The starting design is a 63-residue minibinder with three helices, and it has no well-defined seat on its target, the polyisoprenoid-binding protein YceI from Sphingobacterium. All complexes here are computer models, and the outcomes drawn from them are predictions, not measurements.

Target sequence: MKANILMLLFVAFSLSVQAQKKNEFVVNVGQSSVKWAGKKIVGGNTEGTISLQSGKMILEGERLTAGEFVLSTNTIASSTASSRLISHLKNEDFFDVEKYPTAKFVITNVKSENGKSMITGNMTIKGITKAITFPATILTHKNRVEAKASGVKVDRTQYGIQYNSGSIFTSLGDKAIEDHFVLDISIIAEKK

Starting binder: SPSSSSSLADALDPDQPSPAGRAKRRILRAEENGASPEEIAALEEELLRLVDEENAIFFGPER

The two are predicted to dock like this:
């Protein structure tokens, strides 16, 4: 047996032994929530929910390294918004849920900063993909991960949702709807 | 009678853009086609009227 071949085998074994264990956690959609809020420039907030269809998170030790989350756009709902407004959010002026039944977020980078995880990922809405970055808190248990992100701003105009946008239709002034909507995200994921 | 029924039917069609949504598309097409400032201003006046009506429908009380 050549010494070089044996040395390569030891190096490969050592790298395999030192690799951090990757654990997959599957999102519990029933215990997770995504809340949305939009508001007019002048006037009050409109708030509601959207359901997760599925998701998963990959941790190496206690460090989040990957994740994928799928939202069902036809589940947009609110206890306070008019039924007319909810129907409008689902048509082609907004999310066009008949053509785009899902929205998707895929984590591309996670960085620790000031005791929080800075999550960067690709958000796909209406077939348009844009990167967003936001802080989240990640709490790891043996068989469960809790993740929370509050005040996540999404610019709807980047996804072709232009209805009453003040930046696109500047004559609207105070009649406009804010270009950003806000998400409050609470995820429970259980070890696969 | 006729105006109330027509407006409600248009607002309740989930497969169509709202009247203000259509008015916005009209402005964008007119700008692409080099419409005069006077033509754009007239379209914008109609848009503002429709936005006022639709804001009252969508963001007013449900009752």
């Amino acid at each position: 047996m050549k010494a070089n071949i044996l040395m390569l085998l030891f190096v490969a074994f050592s790298l395999s032994v030192q690799a951090q264990k990757k654990n997959e956690f599957v999102v519990n959609v029933g215990q997770s929530s995504v809340k949305w809020a939009g508001k007019k420039i002048v006037g009050g907030n409109t708030e509601g929910t959207i359901s997760l269809q599925s998701g998963k998170m990959i941790l190496e030790g206690e460090r989040l390294t990957a994740g994928e989350f799928v939202l069902s756009t036809n589940t947009i709902a609110s206890s306070t918004a008019s039924s007319r407004l909810i129907s409008h959010l689902k048509n082609e002026d907004f999310f066009d849920v008949e053509k785009y039944p899902t929205a998707k977020f895929v984590i591309t980078n996670v960085k620790s900063e000031n005791g929080k995880s800075m999550i960067t990922g690709n958000m796909t809405i209406k077939g348009i993909t844009k990167a967003i970055t936001f802080p989240a808190t990640i709490l790891t248990h043996k068989n469960r991960v809790e993740a929370k992100a509050s005040g996540v701003k999404v610019d709807r105009t980047q996804y072709g949702i232009q209805y009453n946008s003040g930046s696109i239709f500047t004559s609207l002034g105070d009649k406009a709807i804010e270009d950003h909507f806000v998400l409050d995200i609470s995820i429970i994921a259980e070890k696969k | 009678s006729p105006s109330s029924s027509s407006s409600l039917a248009d607002a309740l069609d989930p497969d169509q853009p709202s009247p203000a949504g259509r008015a916005k598309r009209r402005i964008l097409r007119a700008e692409e086609n080099g419409a005069s400032p006077e033509e754009i201003a007239a379209l914008e006046e109609e848009l503002l009227r429709l936005v006022d009506e639709e804001n009252a429908i969508f963001f007013g009380p449900e009752r």

## Round 1

Q: How does P14A/L48F/E54Y/F58A look for binding?

A: Poor; predicted binding deteriorates. The binder loses a rigid loop proline, while its third helix gains two aromatic rings and loses another. Neither design docks reliably, so contacts cannot assign the blame. The starting design remains the incumbent, the best so far.

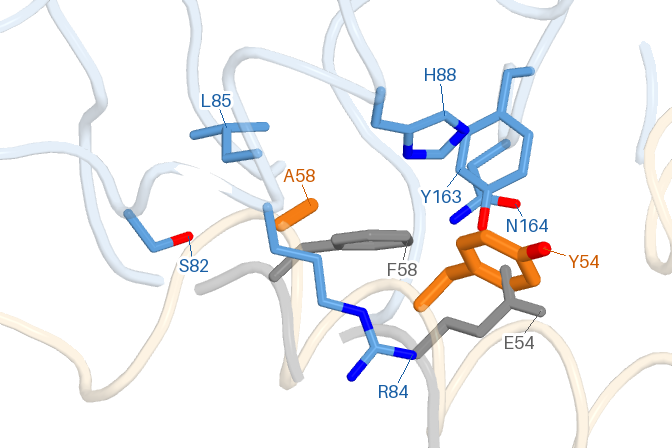
F58A and E54Y with target R84, L85, H88 and Y163; old side chains are gray, new ones orange and target residues blue. In every panel, a dashed line is a polar contact in that particular model; some don't hold up in repeat predictions, and the text doesn't count them.

## Round 2

Q: Suppose L28M were present. Would the design become a poorer binder?

A: No, it is predicted to be about as good as before. Methionine keeps this second-helix position hydrophobic while adding flexibility. Placement stays uncertain, and the mutation is not kept.

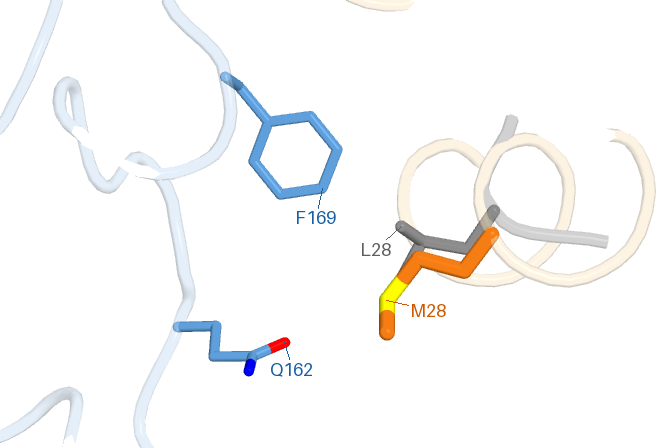
L28M with target Q162 and F169.

## Round 3

Q: Is L48Y a gain or a loss for binding?

A: Seemingly a loss, by prediction, and it is dropped. There are no dependable contacts to explain it, but both aromatic replacements tried so far appear in poorer designs, so this third-helix site may prefer the smaller leucine.

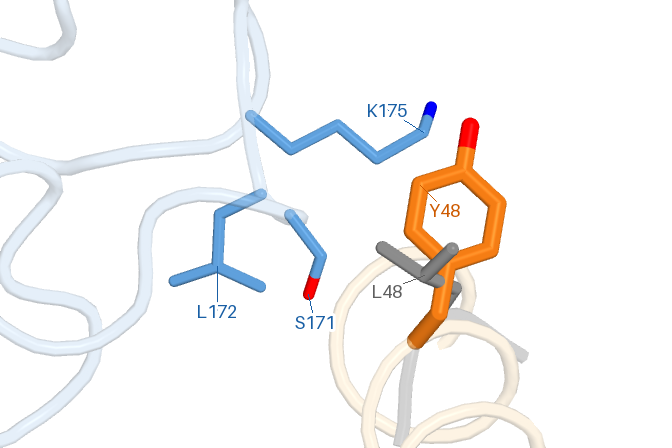
L48Y with target S171, L172 and K175.

## Round 4

Q: Does the E44D/F59M variant hold on to the target more tightly?

A: Seemingly not; its modelled grip loosens. In the binder's third helix, an acidic side chain shortens and a ring gives way to a flexible chain. With docking unresolved, the cause is unclear. The incumbent stays.

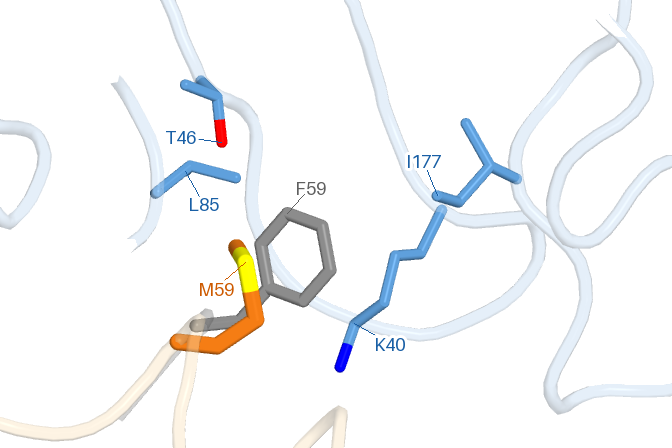
F59M with target K40, T46, L85 and I177.

## Round 5

Q: How does P17H/V51L/D52Y/F58V alter the way the binder recognises the target?

A: Predicted recognition worsens, and the set is discarded. It removes a loop proline and, in the third helix, enlarges a hydrophobic residue, replaces an acid with a ring and trades another ring for valine. No trustworthy placement shows which matters.

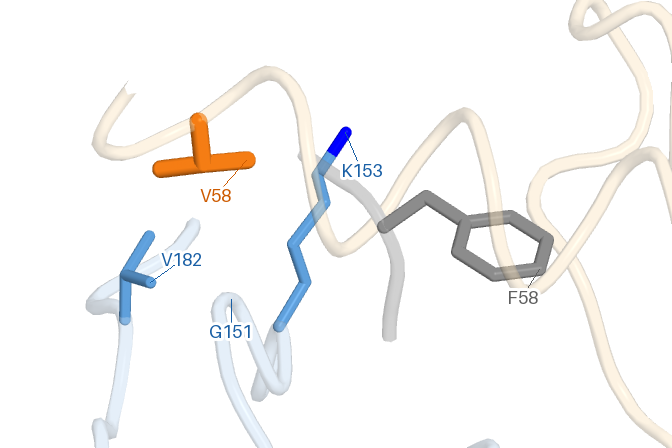
F58V with target G151, K153 and V182, the old binder superimposed on the new pose.

## Round 6

Q: How does L8I/P14A/G21R/E54R look for binding?

A: Poor; computed binding declines. Besides altering the first helix and the following loop, the set puts long, positive arginines into the other two helices. Bulk or charge could be responsible, but the docking is too uncertain to tell. Nothing carries forward.

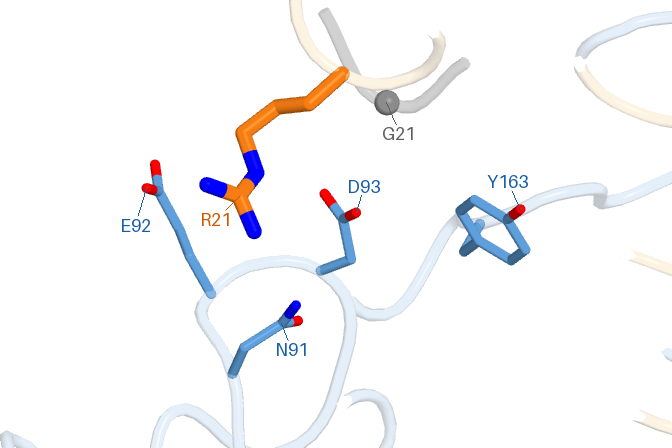
G21R with target N91, E92, D93 and Y163.

## Round 7

Q: Suppose F58L were present. Would the design bind less well?

A: Yes, it is expected to, so the incumbent stands. Leucine preserves hydrophobicity but lacks phenylalanine's broad, flat face. Although no contacts can be trusted, this suggests that binder position 58 favors a ring, consistent with the poorer sets containing alanine or valine there.

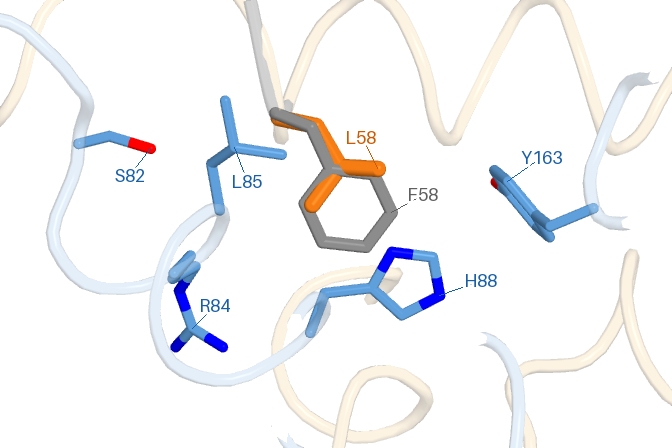
F58L with target R84, L85, H88 and Y163.

## Round 8

Q: Would you call D10R/S18D/G21S/F58Y a gain or a loss for binding?

A: A predicted gain, and it becomes the incumbent. The binder now takes a definite position. Its Y58 lies against R84, L85 and H88 on a target helix and hydrogen bonds to H88, a setting suited to a ring with a polar tip.

Binder D18, in the loop, also hydrogen bonds to target H88. Binder S21 only grazes target D93 and Y163, while R10, on the binder's first helix, finds no lasting partner. The bonds to H88 plausibly help, but no single mutation can take the credit.

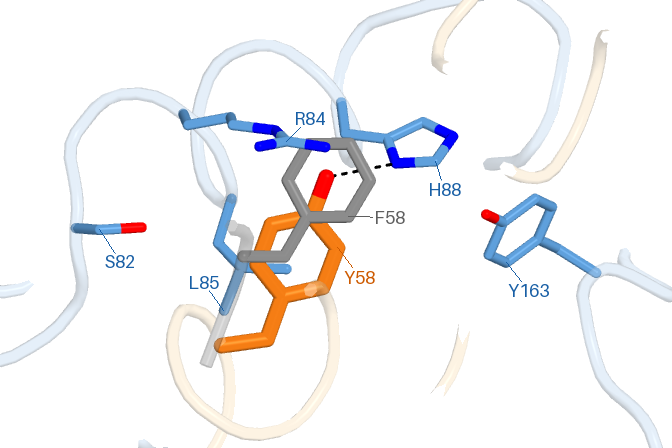
F58Y with target S82, R84, L85 and H88.

## Round 9

Q: Does the K24Q/Y58F variant grip the target more tightly?

A: Seemingly not; its predicted grip stays similar, and neither mutation is kept. On the second helix, binder K24 hydrogen bonds to target N164. Glutamine's amide bonds to both the side chain and backbone of N164, and the residue rests against target Y163 and F169.

Binder F58, however, retains only the packing with target L85, losing R84 and H88. A benefit at one site may offset a cost at the other, although the binder also shifts and other contacts change.

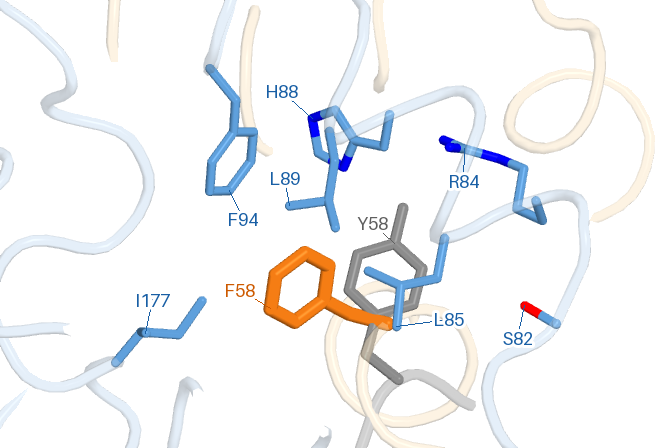
Y58F with target R84, L85, H88 and F94.

## Round 10

Q: How does E54L alter recognition of the target?

A: Modelled recognition improves greatly, making this the incumbent. Binder E54, on the third helix, leans on target Y163 and hydrogen bonds to it, whereas leucine hardly reaches it.

The binder repositions. The backbones of its P14 and Q16 gain hydrogen bonds to target N91, though its F59 leaves target K39, G44 and N45, and its D15 approaches the like-charged target E98. Removing the charged glutamate may permit a better overall fit, worth more than the lost bond.

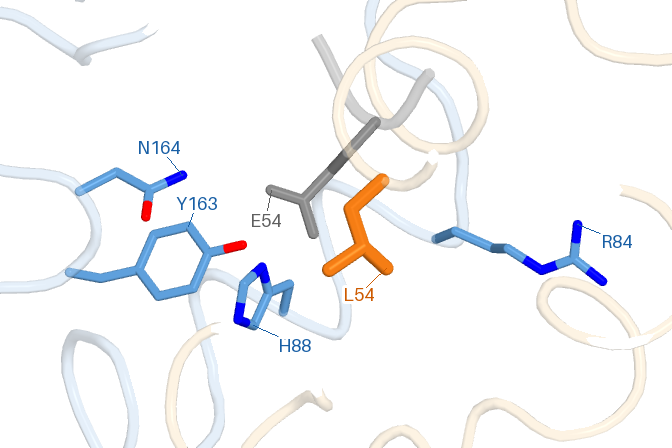
E54L with target R84, H88, Y163 and N164.

## Round 11

Q: How does L54Y/N55A look for binding?

A: Very poor; predicted binding falls sharply, and the pair is rejected. The binder no longer settles in one place. Tyrosine may be too bulky where leucine just brushes target Y163, and alanine's side chain cannot reproduce the hydrogen bond from binder N55 to the backbone of target K175. Either could contribute.

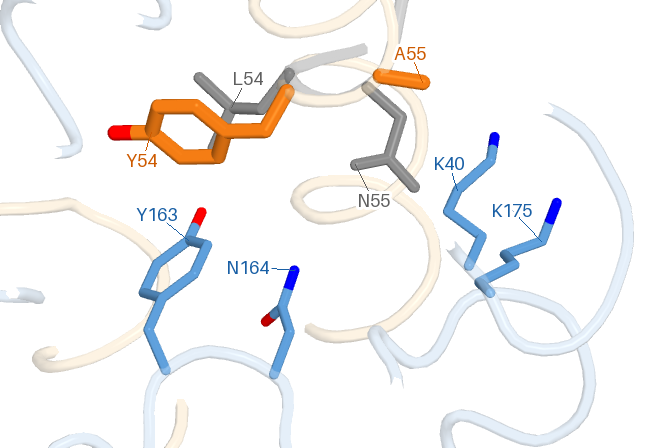
N55A and L54Y with target K40, Y163, N164 and K175.

## Round 12

Q: Suppose P14H/E44M/L48F/Y58T were present. Would this be a poorer binder?

A: Yes, a far poorer one in the prediction, with no reliable docking. In the incumbent, which stays, P14 bonds through its backbone to target N91, E44 skims target S171, and L48 nestles against target L172 and K175. Threonine probably cannot cover target R84, L85 and H88 as Y58 does. Losing that ring and adding one at binder position 48 echo earlier losses, but the four effects cannot be separated.

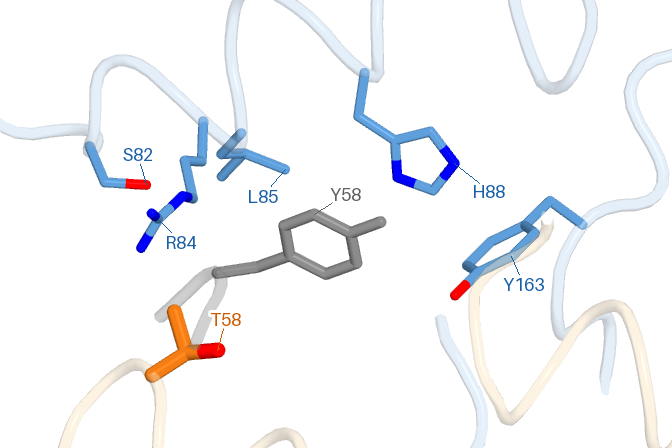
Y58T with target R84, L85 and H88, the variant superimposed on the earlier design's pose.

## Round 13

Q: Is A9R/D52T/N55F/G60L a gain or a loss for binding, in your view?

A: Seemingly a large loss, as computed; placement becomes uncertain and the set is dropped. Two polar links to target K175 are removed: the salt bridge from binder D52 and the hydrogen bond from binder N55. That is a plausible cause, but the set also replaces binder A9, whose backbone bonds to target R84, and a flexible loop glycine with no regular target partner.

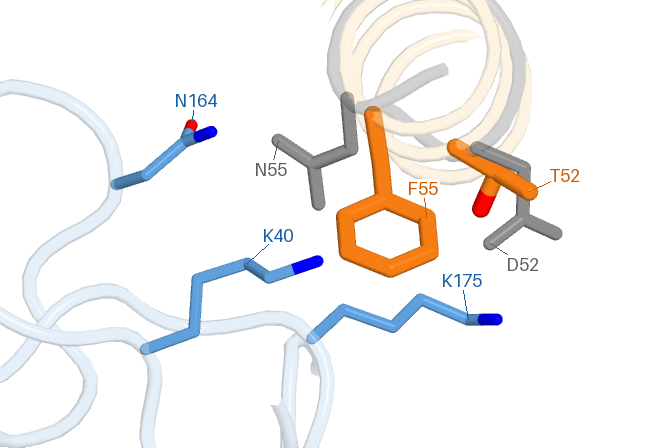
N55F and D52T with target K40, N164 and K175, the variant superimposed on the earlier design's pose.

## Round 14

Q: Does the K24Q/F59Y variant hold the target more tightly?

A: Seemingly yes, much more tightly in the model, and it becomes the incumbent. Binder Q24 keeps lysine's packing against target F169 and adds hydrogen bonds to the backbone and side chain of target N164, as an amide can both donate and accept. Binder Y59 lies against target K40 and L85, just as phenylalanine does.

Elsewhere, binder D18 bonds to target H88, binder L28 meets target F169, and binder D15 escapes the like charge of target E98. Binder V51 and N55 lose their links to target L172 and K175, respectively. Glutamine offers the more visible explanation, but neither mutation is tested alone.

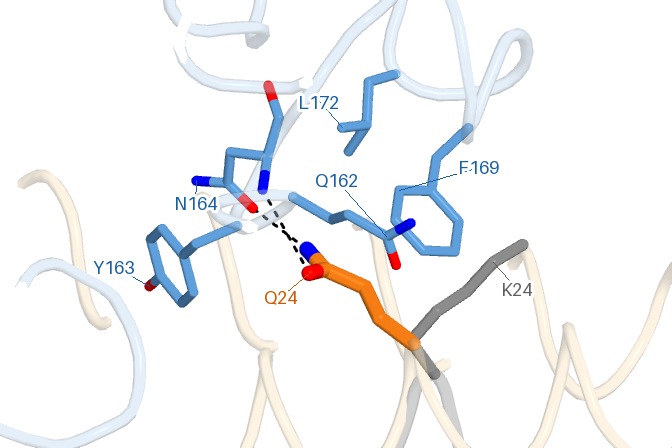
K24Q with target Y163, N164 and F169.

## Round 15

Q: How does D18A/E44R alter the way the binder recognises the target?

A: Predicted recognition worsens greatly, so the incumbent stays. Binder A18 retains the backbone bond to target D93 and the packing against target Y163, but loses aspartate's hydrogen bonds to target H88 and Y163. Those bonds may outweigh any repulsion between aspartate and D93. Binder R44 touches target S171 as glutamate does, yet its reversed charge could also contribute.

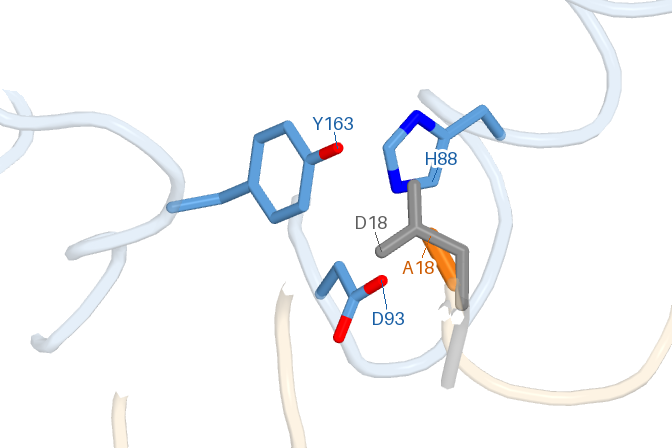
D18A with target H88, D93 and Y163.

## What the target favors

The best design carries D10R/S18D/G21S/K24Q/E54L/F58Y/F59Y. It is predicted to bind far better than the start, through a confidently modelled interface.

Final binder: SPSSSSSLARALDPDQPDPASRAQRRILRAEENGASPEEIAALEEELLRLVDELNAIYYGPER

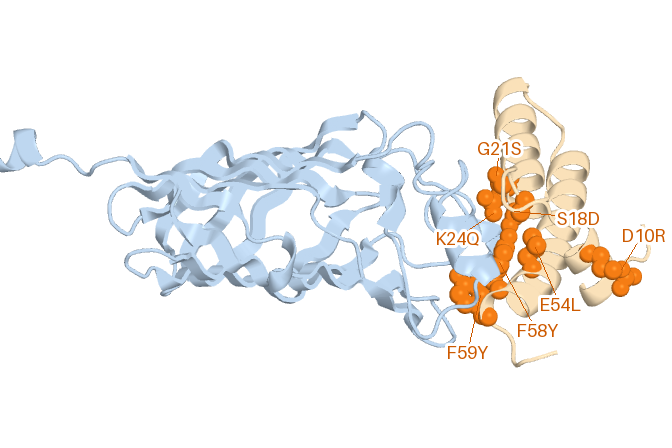
The final complex, with the target pale blue, the binder pale orange and side chains that differ from the start as orange spheres.

The predictions favor aromatic rings at the end of the binder's third helix: Y58 against target R84, L85 and H88, and Y59 against target K40 and L85. Earlier in that helix, leucines at 47 and 48 cover target L172, and an acid at 52 pairs with target K175. Leucine in place of glutamate at 54 is the one improvement isolated by a single mutation.

In the binder's loop and second helix, the models favor compact polar side chains: aspartate at 18 for target H88 and Y163, serine at 21 for target D93, and glutamine at 24 for target N164, although each arrives with other mutations. Hydrophobic binder L28 meets target F169, and the loop backbone at 14 and 16 holds target N91.

The predictions argue against losing the ring at binder position 58 or adding one at 48. Less certainly, since the evidence comes from combined mutations, they disfavor bulky residues at 54 and removing the native or acquired polar groups of D18, D52 and N55.